# Mutating a minibinder against bacterial acyl carrier protein

The target is a bacterial acyl carrier protein: MNDLIALAHQQFPQASVNAQSALDSFPEWDSLGHFNLLLLVEQHYAVRFEPHELAELKSLADIQQALLRKGVAV

The starting design is an 89-residue minibinder: MSREDAKALAYQVFDEEGYDGLPHKDEIINVIADTFAEYIDGEDLEEVESAILMDVLRFLKAKKMQYADVKKAVKVVEKLMAKIVALSQ

Computed backbone of the complex, before any changes:
């Protein structure tokens, strides 16, 4: 989880984030910010999210569970 | 709707928004059309839109596009999908 929080801070440097923080939790976390965050996650963990995951993933906790399903230590 | 129909609509949206001068416009449109064709038969339109947005963002990051131009490309995808939704009803 700490690595995901660090990536979220990289994308949203002015925001306070935790595992429950999600799309629309604050104004900077809009659709563009959300997909940019997912792109940082893909690059950091060397994974690729499928279309249904891109549509479903909202929170850092959701992203963590998706990474665990892909066999990635988070 | 076919890949070529989606490509034609994407060109139309670029023109309507006044973004014909956007860097890599033709390549962005090809990314949109290719991703649309890949997923349209198997996914709902929300999943198709998400896939298109991510493929476009992956392409634009590889090209080191300025954020202002990235926002324009995202707007095109959103307007394109609104047109496709309207046509499906």
């Amino acid at each position: 989880m700490n690595d995901l929080i660090a990536l979220a801070h990289q994308q949203f440097p002015q925001a306070s984030v935790n595992a429950q923080s999600a799309l629309d939790s604050f104004p900077e976390w809009d659709s563009l910010g959300h997909f940019n965050l997912l792109l940082l996650v893909e690059q950091h963990y060397a994974v690729r999210f499928e279309p249904h995951e891109l549509a479903e993933l909202k929170s850092l906790a959701d992203i963590q569970q998706a990474l665990l399903r892909k066999g990635v230590a988070v | 709707m076919s890949r070529e129909d989606a490509k034609a609509l994407a060109y139309q949206v670029f023109d309507e928004e006044g973004y014909d001068g956007l860097p890599h416009k033709d390549e962005i449109i090809n990314v949109i059309a290719d991703t649309f064709a890949e997923y349209i038969d198997g996914e709902d339109l929300e999943e198709v839109e998400s896939a298109i947005l991510m493929d476009v963002l992956r392409f634009l990051k590889a090209k080191k596009m300025q954020y202002a131009d990235v926002k324009k490309a995202v707007k095109v995808v959103e307007k394109l999908m609104a047109k496709i939704v309207a046509l499906s009803q």

The binding site is mostly helical. Target residues L32, F35, L38, L39 and L54 form a hydrophobic patch, with P51, H52 and A55 to one side and the polar S31, N36, E42 and R48 around it. The binder meets this surface mainly through helix 3, with help from helices 2 and 4.

All structures and binding effects described here are predictions, and nothing has been measured. Each mutant is made from, and compared with, the best design so far, called the template.

## 1. L57W, Y67L

L57W in helix 3 and Y67L in helix 4 give a mutant that the calculation disfavors. Tryptophan keeps leucine's contacts with target L32 and F35 and also reaches S31, but L67 only grazes target L32, where tyrosine rested. Either the bulk at 57 or the loss at 67 could be responsible. The starting design remains the template.

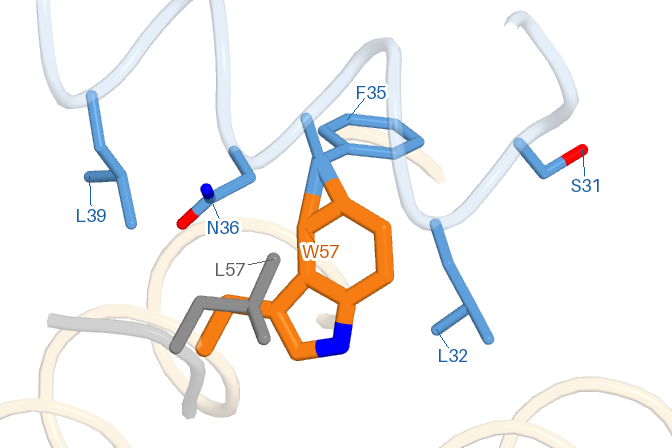
L57W is shown with the old side chain in gray, the new one in orange, and target S31, L32, F35, N36 and L39 in blue. The close-ups each come from a single predicted structure, whose polar contacts are dashed; the discussion ignores those that don't recur across predictions.

## 2. Y39R, L53V, L57Q, R58P

With Y39R in helix 2 and L53V, L57Q and R58P in helix 3, the design is expected to be a much weaker binder. In the template, Y39 touches target P51, L53 and L57 cover target F35, and R58 forms a salt bridge with target E42. The mutant cannot be placed reliably on the target. Reduced hydrophobic cover, the missing bridge and a proline within a helix are all plausible causes.

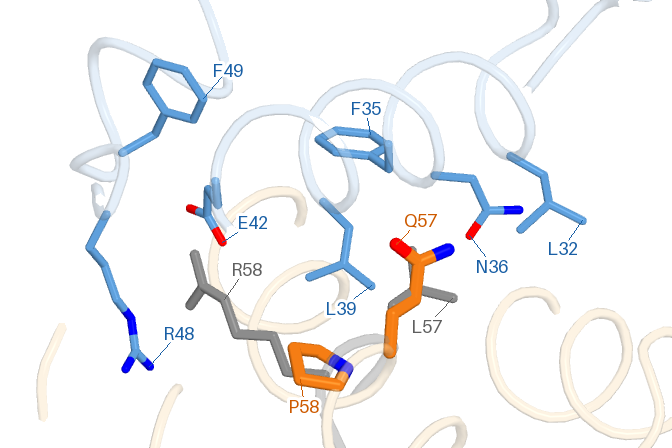
L57Q and R58P are overlaid on the template's pose, near target L32, F35, E42 and R48.

## 3. E47K, M54E, V70Y, K71R

The calculation strongly disfavors E47K and M54E in helix 3 combined with V70Y and K71R in helix 4. Beforehand, E47 lies against target P51 and H52, while K71 and, marginally, V70 meet target L32. M54 sits among target F35, L38, L39 and L54. No dependable complex emerges afterward. Burying a carboxylate at 54 is probably costly, although the other mutations may contribute.

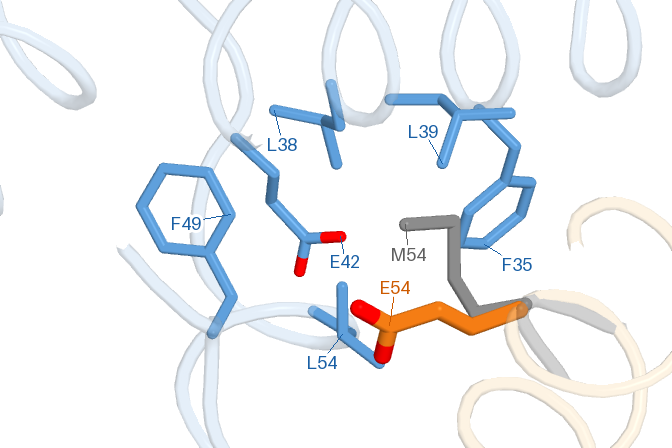
M54E is superimposed on the template's pose among target F35, L38, L39 and L54.

## 4. Y39F

Y39F in helix 2 leaves predicted binding about the same. Either ring rests on target P51, which suggests that the tyrosine hydroxyl adds little. The template keeps Y39.

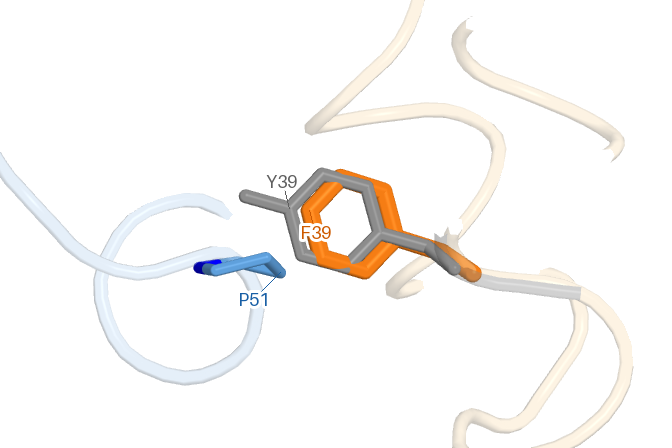
Y39F is shown beside target P51.

## 5. S50Q, L57K

Together, S50Q and L57K in helix 3 are strongly disfavored by the calculation. The small S50 fits against target F35 and L54, and L57 against target L32 and F35, whereas the mutant has no trustworthy bound arrangement. Long polar side chains probably suit this nonpolar surface poorly, but their separate effects are unknown.

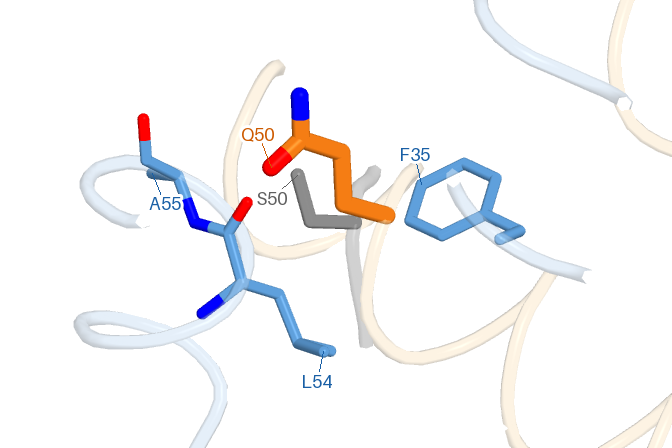
S50Q appears with target F35, L54 and A55.

## 6. Y67K

The calculation is indifferent to Y67K in helix 4. Tyrosine's contact with target L32 disappears, lysine finds no lasting partner, and binder K61 stops packing against target Q43. These contacts seem dispensable here, which makes tryptophan the likelier culprit in mutant 1. The template is unchanged.

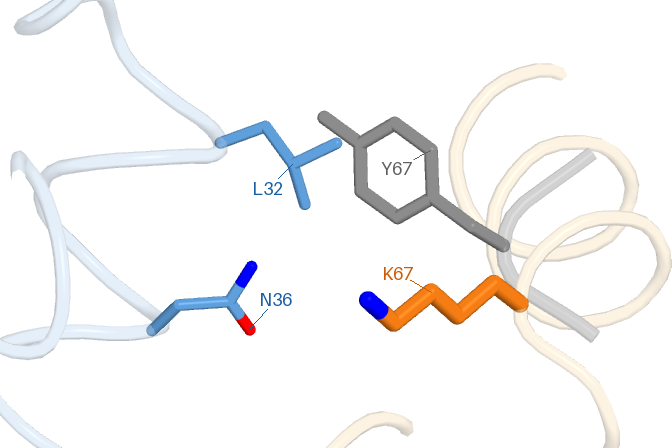
Y67K is drawn near target L32 and N36.

## 7. E43H

E43H, in the loop before helix 3, is expected to give a stronger binder. Glutamate has no stable contact with the target, while histidine settles against target P51. Binder E46 also gains contact with target A55, although K61 loses its packing on target Q43. Rings often pack well against proline, so the gain may come from extending this edge of the interface. This mutant becomes the template.

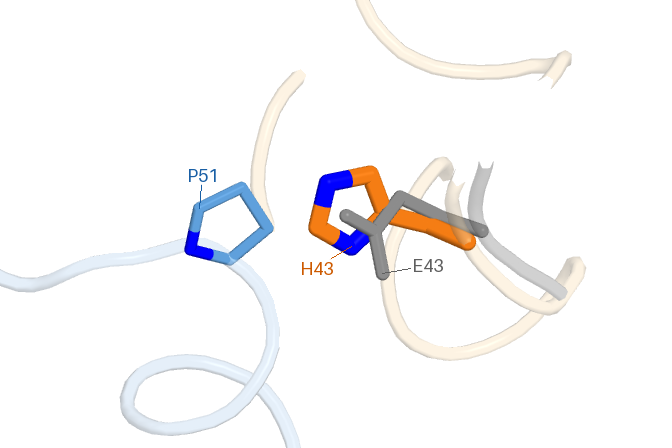
E43H is shown next to target P51.

## 8. E47Y, S50K, M54T, R58M

Changing helix 3 with E47Y, S50K, M54T and R58M yields a much weaker predicted binder. The original residues span the site, from E47 on target P51 and H52, through S50 and M54 on target F35 and L54, to R58 paired with target E42. The mutant's placement is too uncertain to read contacts from. Crowding at 50, underfilling at 54 and losing the salt bridge could each matter.

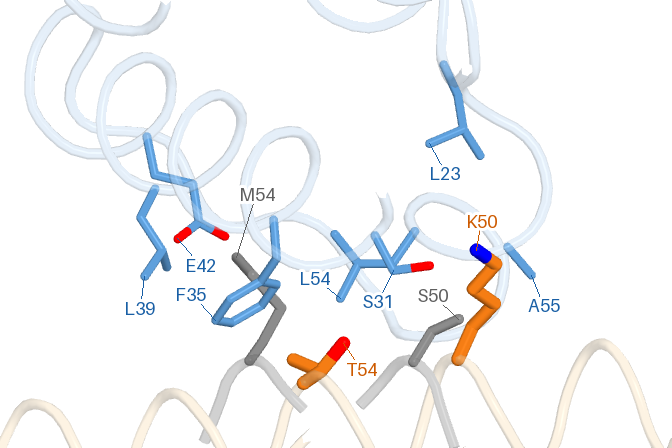
M54T and S50K appear with target residues including F35, L39, L54 and A55.

## 9. V70Q

On its own, V70Q in helix 4 is strongly disfavored by the calculation. Valine packs against target L32, but glutamine holds no steady contact. Binder Y39 and H43 also leave target P51, and E46 leaves target A55, while V85 arrives at target S31 and L32 and K61 at target L39. The pattern suggests that, in this template, the mutation shifts the whole binder. V70 stays.

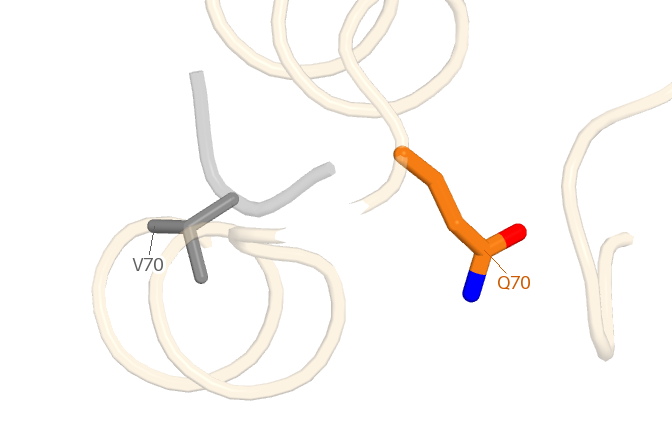
V70Q is shown with the old binder laid onto the new pose and no target residue close enough to draw.

## 10. L57F

L57F in helix 3 is expected to make a weaker binder. The ring retains target L32 and F35 and adds N36 and L39, while binder K61 trades its hydrogen bond to target Q43 for contact with L39. Touching more of the target need not help. As with tryptophan, a large ring may simply fit this position badly.

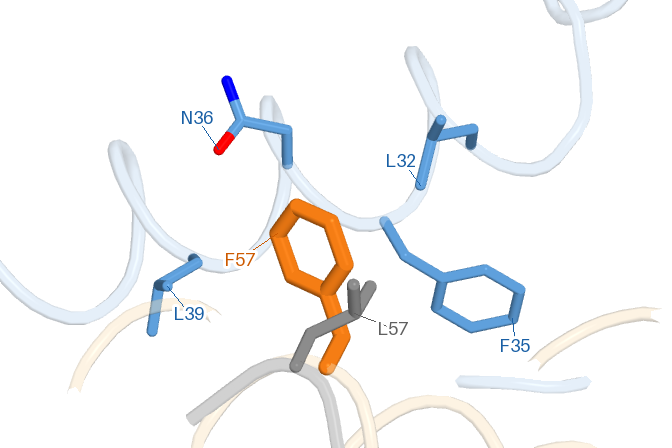
L57F is drawn among target L32, F35, N36 and L39.

## 11. S50A, L57V

The calculation strongly favors S50A with L57V, both in helix 3. The smaller side chains keep the same partners: target F35, L54 and A55 for alanine, and target L32 and F35 for valine. In helix 4, V74 now meets target L32 and E78 hydrogen-bonds to target S31. Binder E46 loses target A55, R58 its packing on target R48, and K61 its hydrogen bond to target Q43.

Compact nonpolar residues may let the binder seat more closely, though neither mutation can be credited alone. Both enter the template.

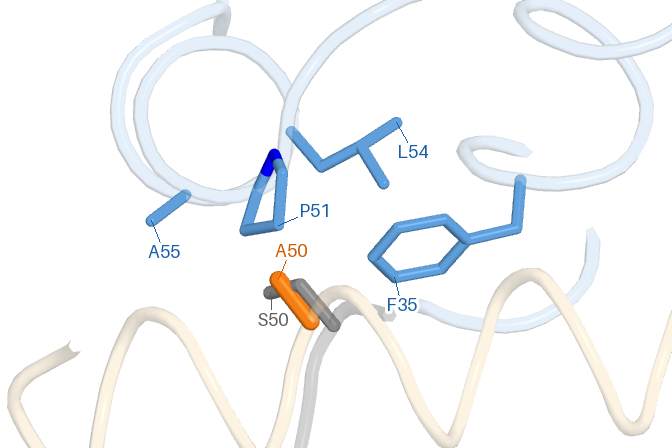
S50A is shown with target F35, P51, L54 and A55.

## 12. K61H

K61H in helix 3 makes little difference to predicted binding. Lysine only brushes target N36, L39 and L40, whereas histidine rests on L39. Binder R58 regains its packing against target R48, but V57 loses target L32. These changes may cancel, and the template keeps K61.

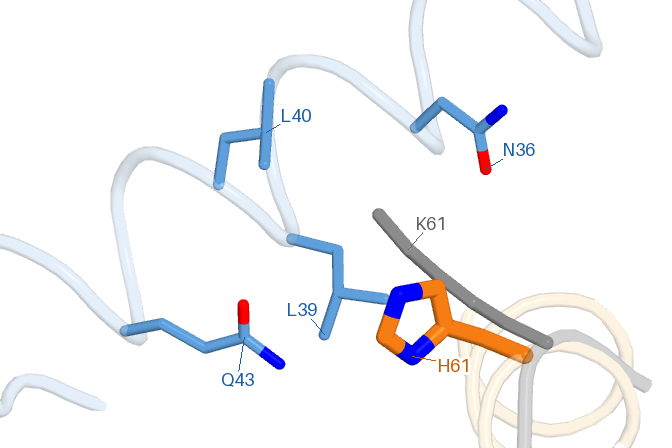
K61H appears near target N36, L39, L40 and Q43.

## 13. Y39I, A51R

Y39I in helix 2 with A51R in helix 3 is neither favored nor disfavored by the calculation. Isoleucine preserves the contact with target P51. Binder position 51 switches from target P51 to L54, bringing a positive charge close to target R48. New packing may offset that repulsion. Neither mutation is kept.

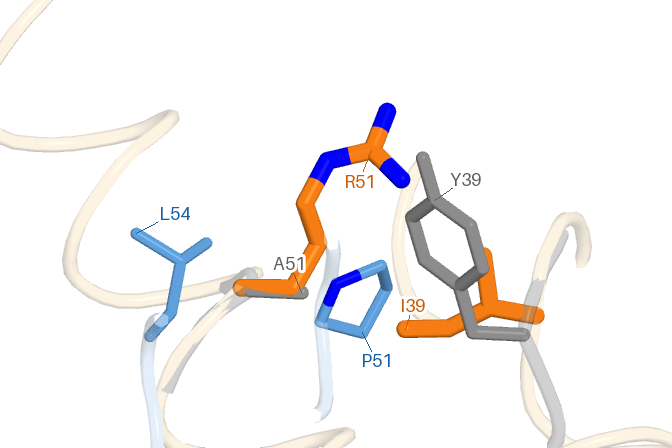
A51R and Y39I are drawn with target P51 and L54.

## 14. G42T, D44T, K61N, V70Q

A stronger binder is expected from the loop mutations G42T and D44T together with K61N in helix 3 and V70Q in helix 4. The loop positions make no steady target contact before or after. N61 replaces lysine's glancing contacts with packing on target L39 and a hydrogen bond to target N36. Q70 keeps valine's contact with target L32 and also hydrogen-bonds to N36, while binder V57 loses target L32.

Amide side chains can both donate and accept hydrogen bonds, making them plausible partners for asparagine. The contrast with mutant 9 suggests that Q70 depends on its surroundings, which now include A50, V57 and N61. No single mutation is isolated, and all four pass into the template.

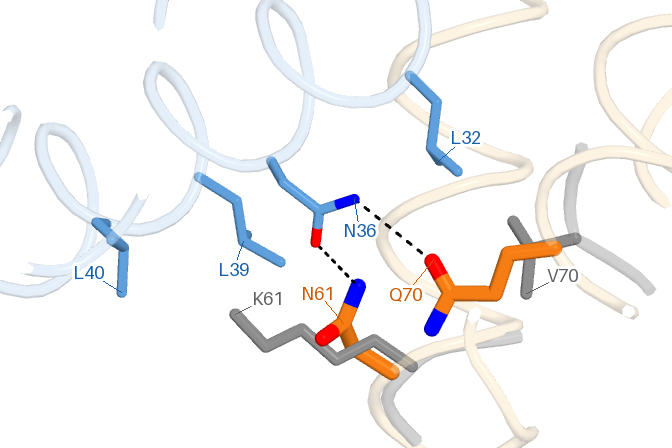
K61N and V70Q are shown around target L32, N36, L39 and L40.

## 15. A50M

A50M in helix 3 is disfavored by the calculation. Methionine touches target F35, L54 and A55 just as alanine does, and binder D55 gains a salt bridge to target R48, so the contacts do not explain the result. Limited space is a reasonable inference, consistent with the glutamine and lysine mutants at this position.

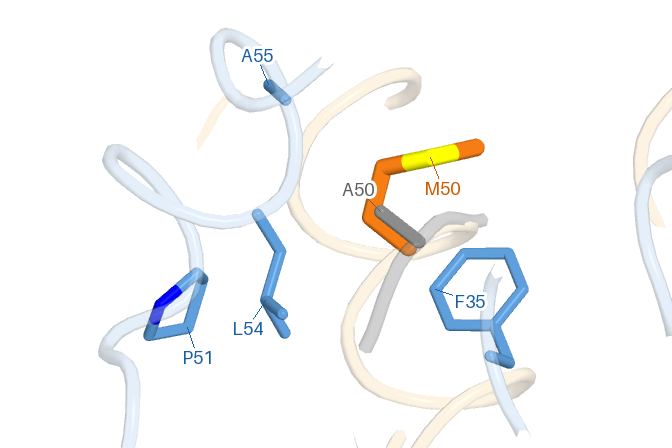
A50M appears beside target F35, P51, L54 and A55.

## 16. E47R

Predicted binding holds level with E47R in helix 3. Both side chains lie along target P51 and H52. Tolerance of a charge reversal suggests that packing matters more than charge here. E47 remains in the template.

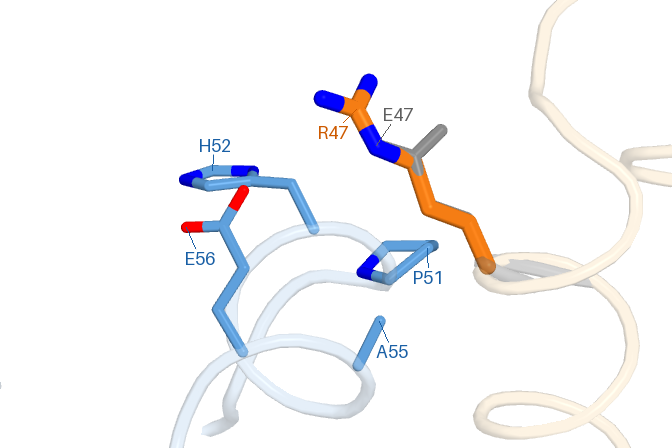
E47R is drawn with target P51, H52, A55 and E56.

## 17. E46R, L53P, V74L, E78Q

The mutant with E46R and L53P in helix 3 and V74L and E78Q in helix 4 is expected to bind about as well as the template. Position 46 goes from skimming target A55 to a salt bridge with target E56. P53 still touches target F35, L74 adds target S31 to L32, and Q78 keeps the hydrogen bond to target S31. Binder D55 pairs with target R48, while A50 loses target F35. Proline usually strains a helix, so gains may be masking a cost. The template stands.

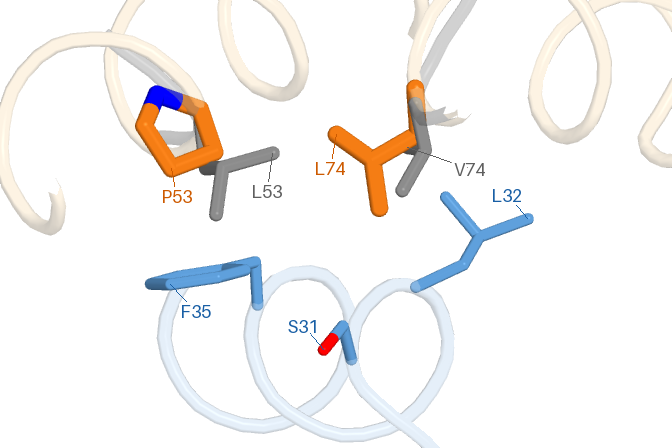
V74L and L53P are shown with target S31, L32 and F35.

## 18. M54W

The calculation strongly disfavors M54W in helix 3. Methionine nestles among target F35, L38, L39, E42 and L54, and with tryptophan no convincing complex is found. This pocket probably accommodates a flexible nonpolar chain much better than a broad, rigid ring.

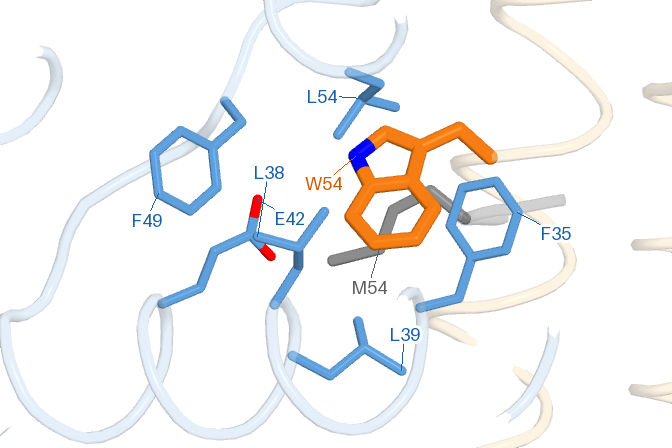
M54W appears among target F35, L38, L39, E42, F49 and L54.

## The final design and what the target wants

Mutant 14 is the best overall and is expected to be a much stronger binder than the start. It carries G42T, E43H, D44T, S50A, L57V, K61N and V70Q.

Its sequence is: MSREDAKALAYQVFDEEGYDGLPHKDEIINVIADTFAEYIDTHTLEEVEAAILMDVVRFLNAKKMQYADQKKAVKVVEKLMAKIVALSQ

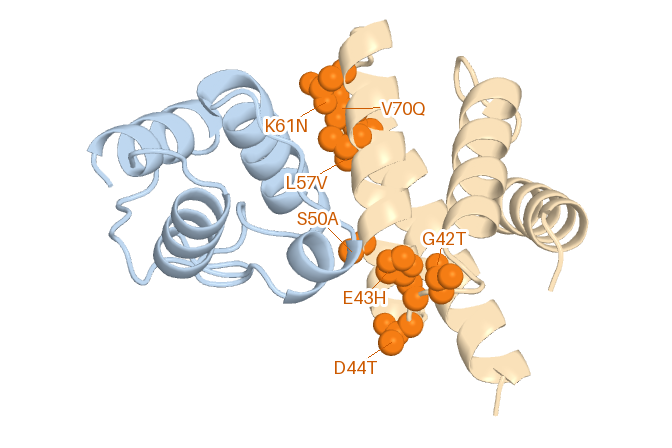
The final complex shows the target in pale blue and the binder in pale orange, with side chains that differ from the start as orange spheres.

The predictions favor a closely fitted nonpolar face on helix 3 over target F35 and its neighbors: flexible methionine at binder position 54, small alanine at 50 and compact valine at 57. They favor histidine at 43 against target P51, while helix 4 covers target L32.

Around this core, the favored design pairs N61 and Q70 with target N36, R58 with target E42, and E78 with target S31, although the separate worth of these pairings is untested. Binder positions 39, 47 and 67 tolerate some substitution.

The predictions argue against large rings at 54 or 57, long side chains at 50 and, on the evidence of combined mutations, charged or long polar residues in the core. They accept glutamine at 70 only in a setting where it keeps target L32 and finds a hydrogen-bond partner.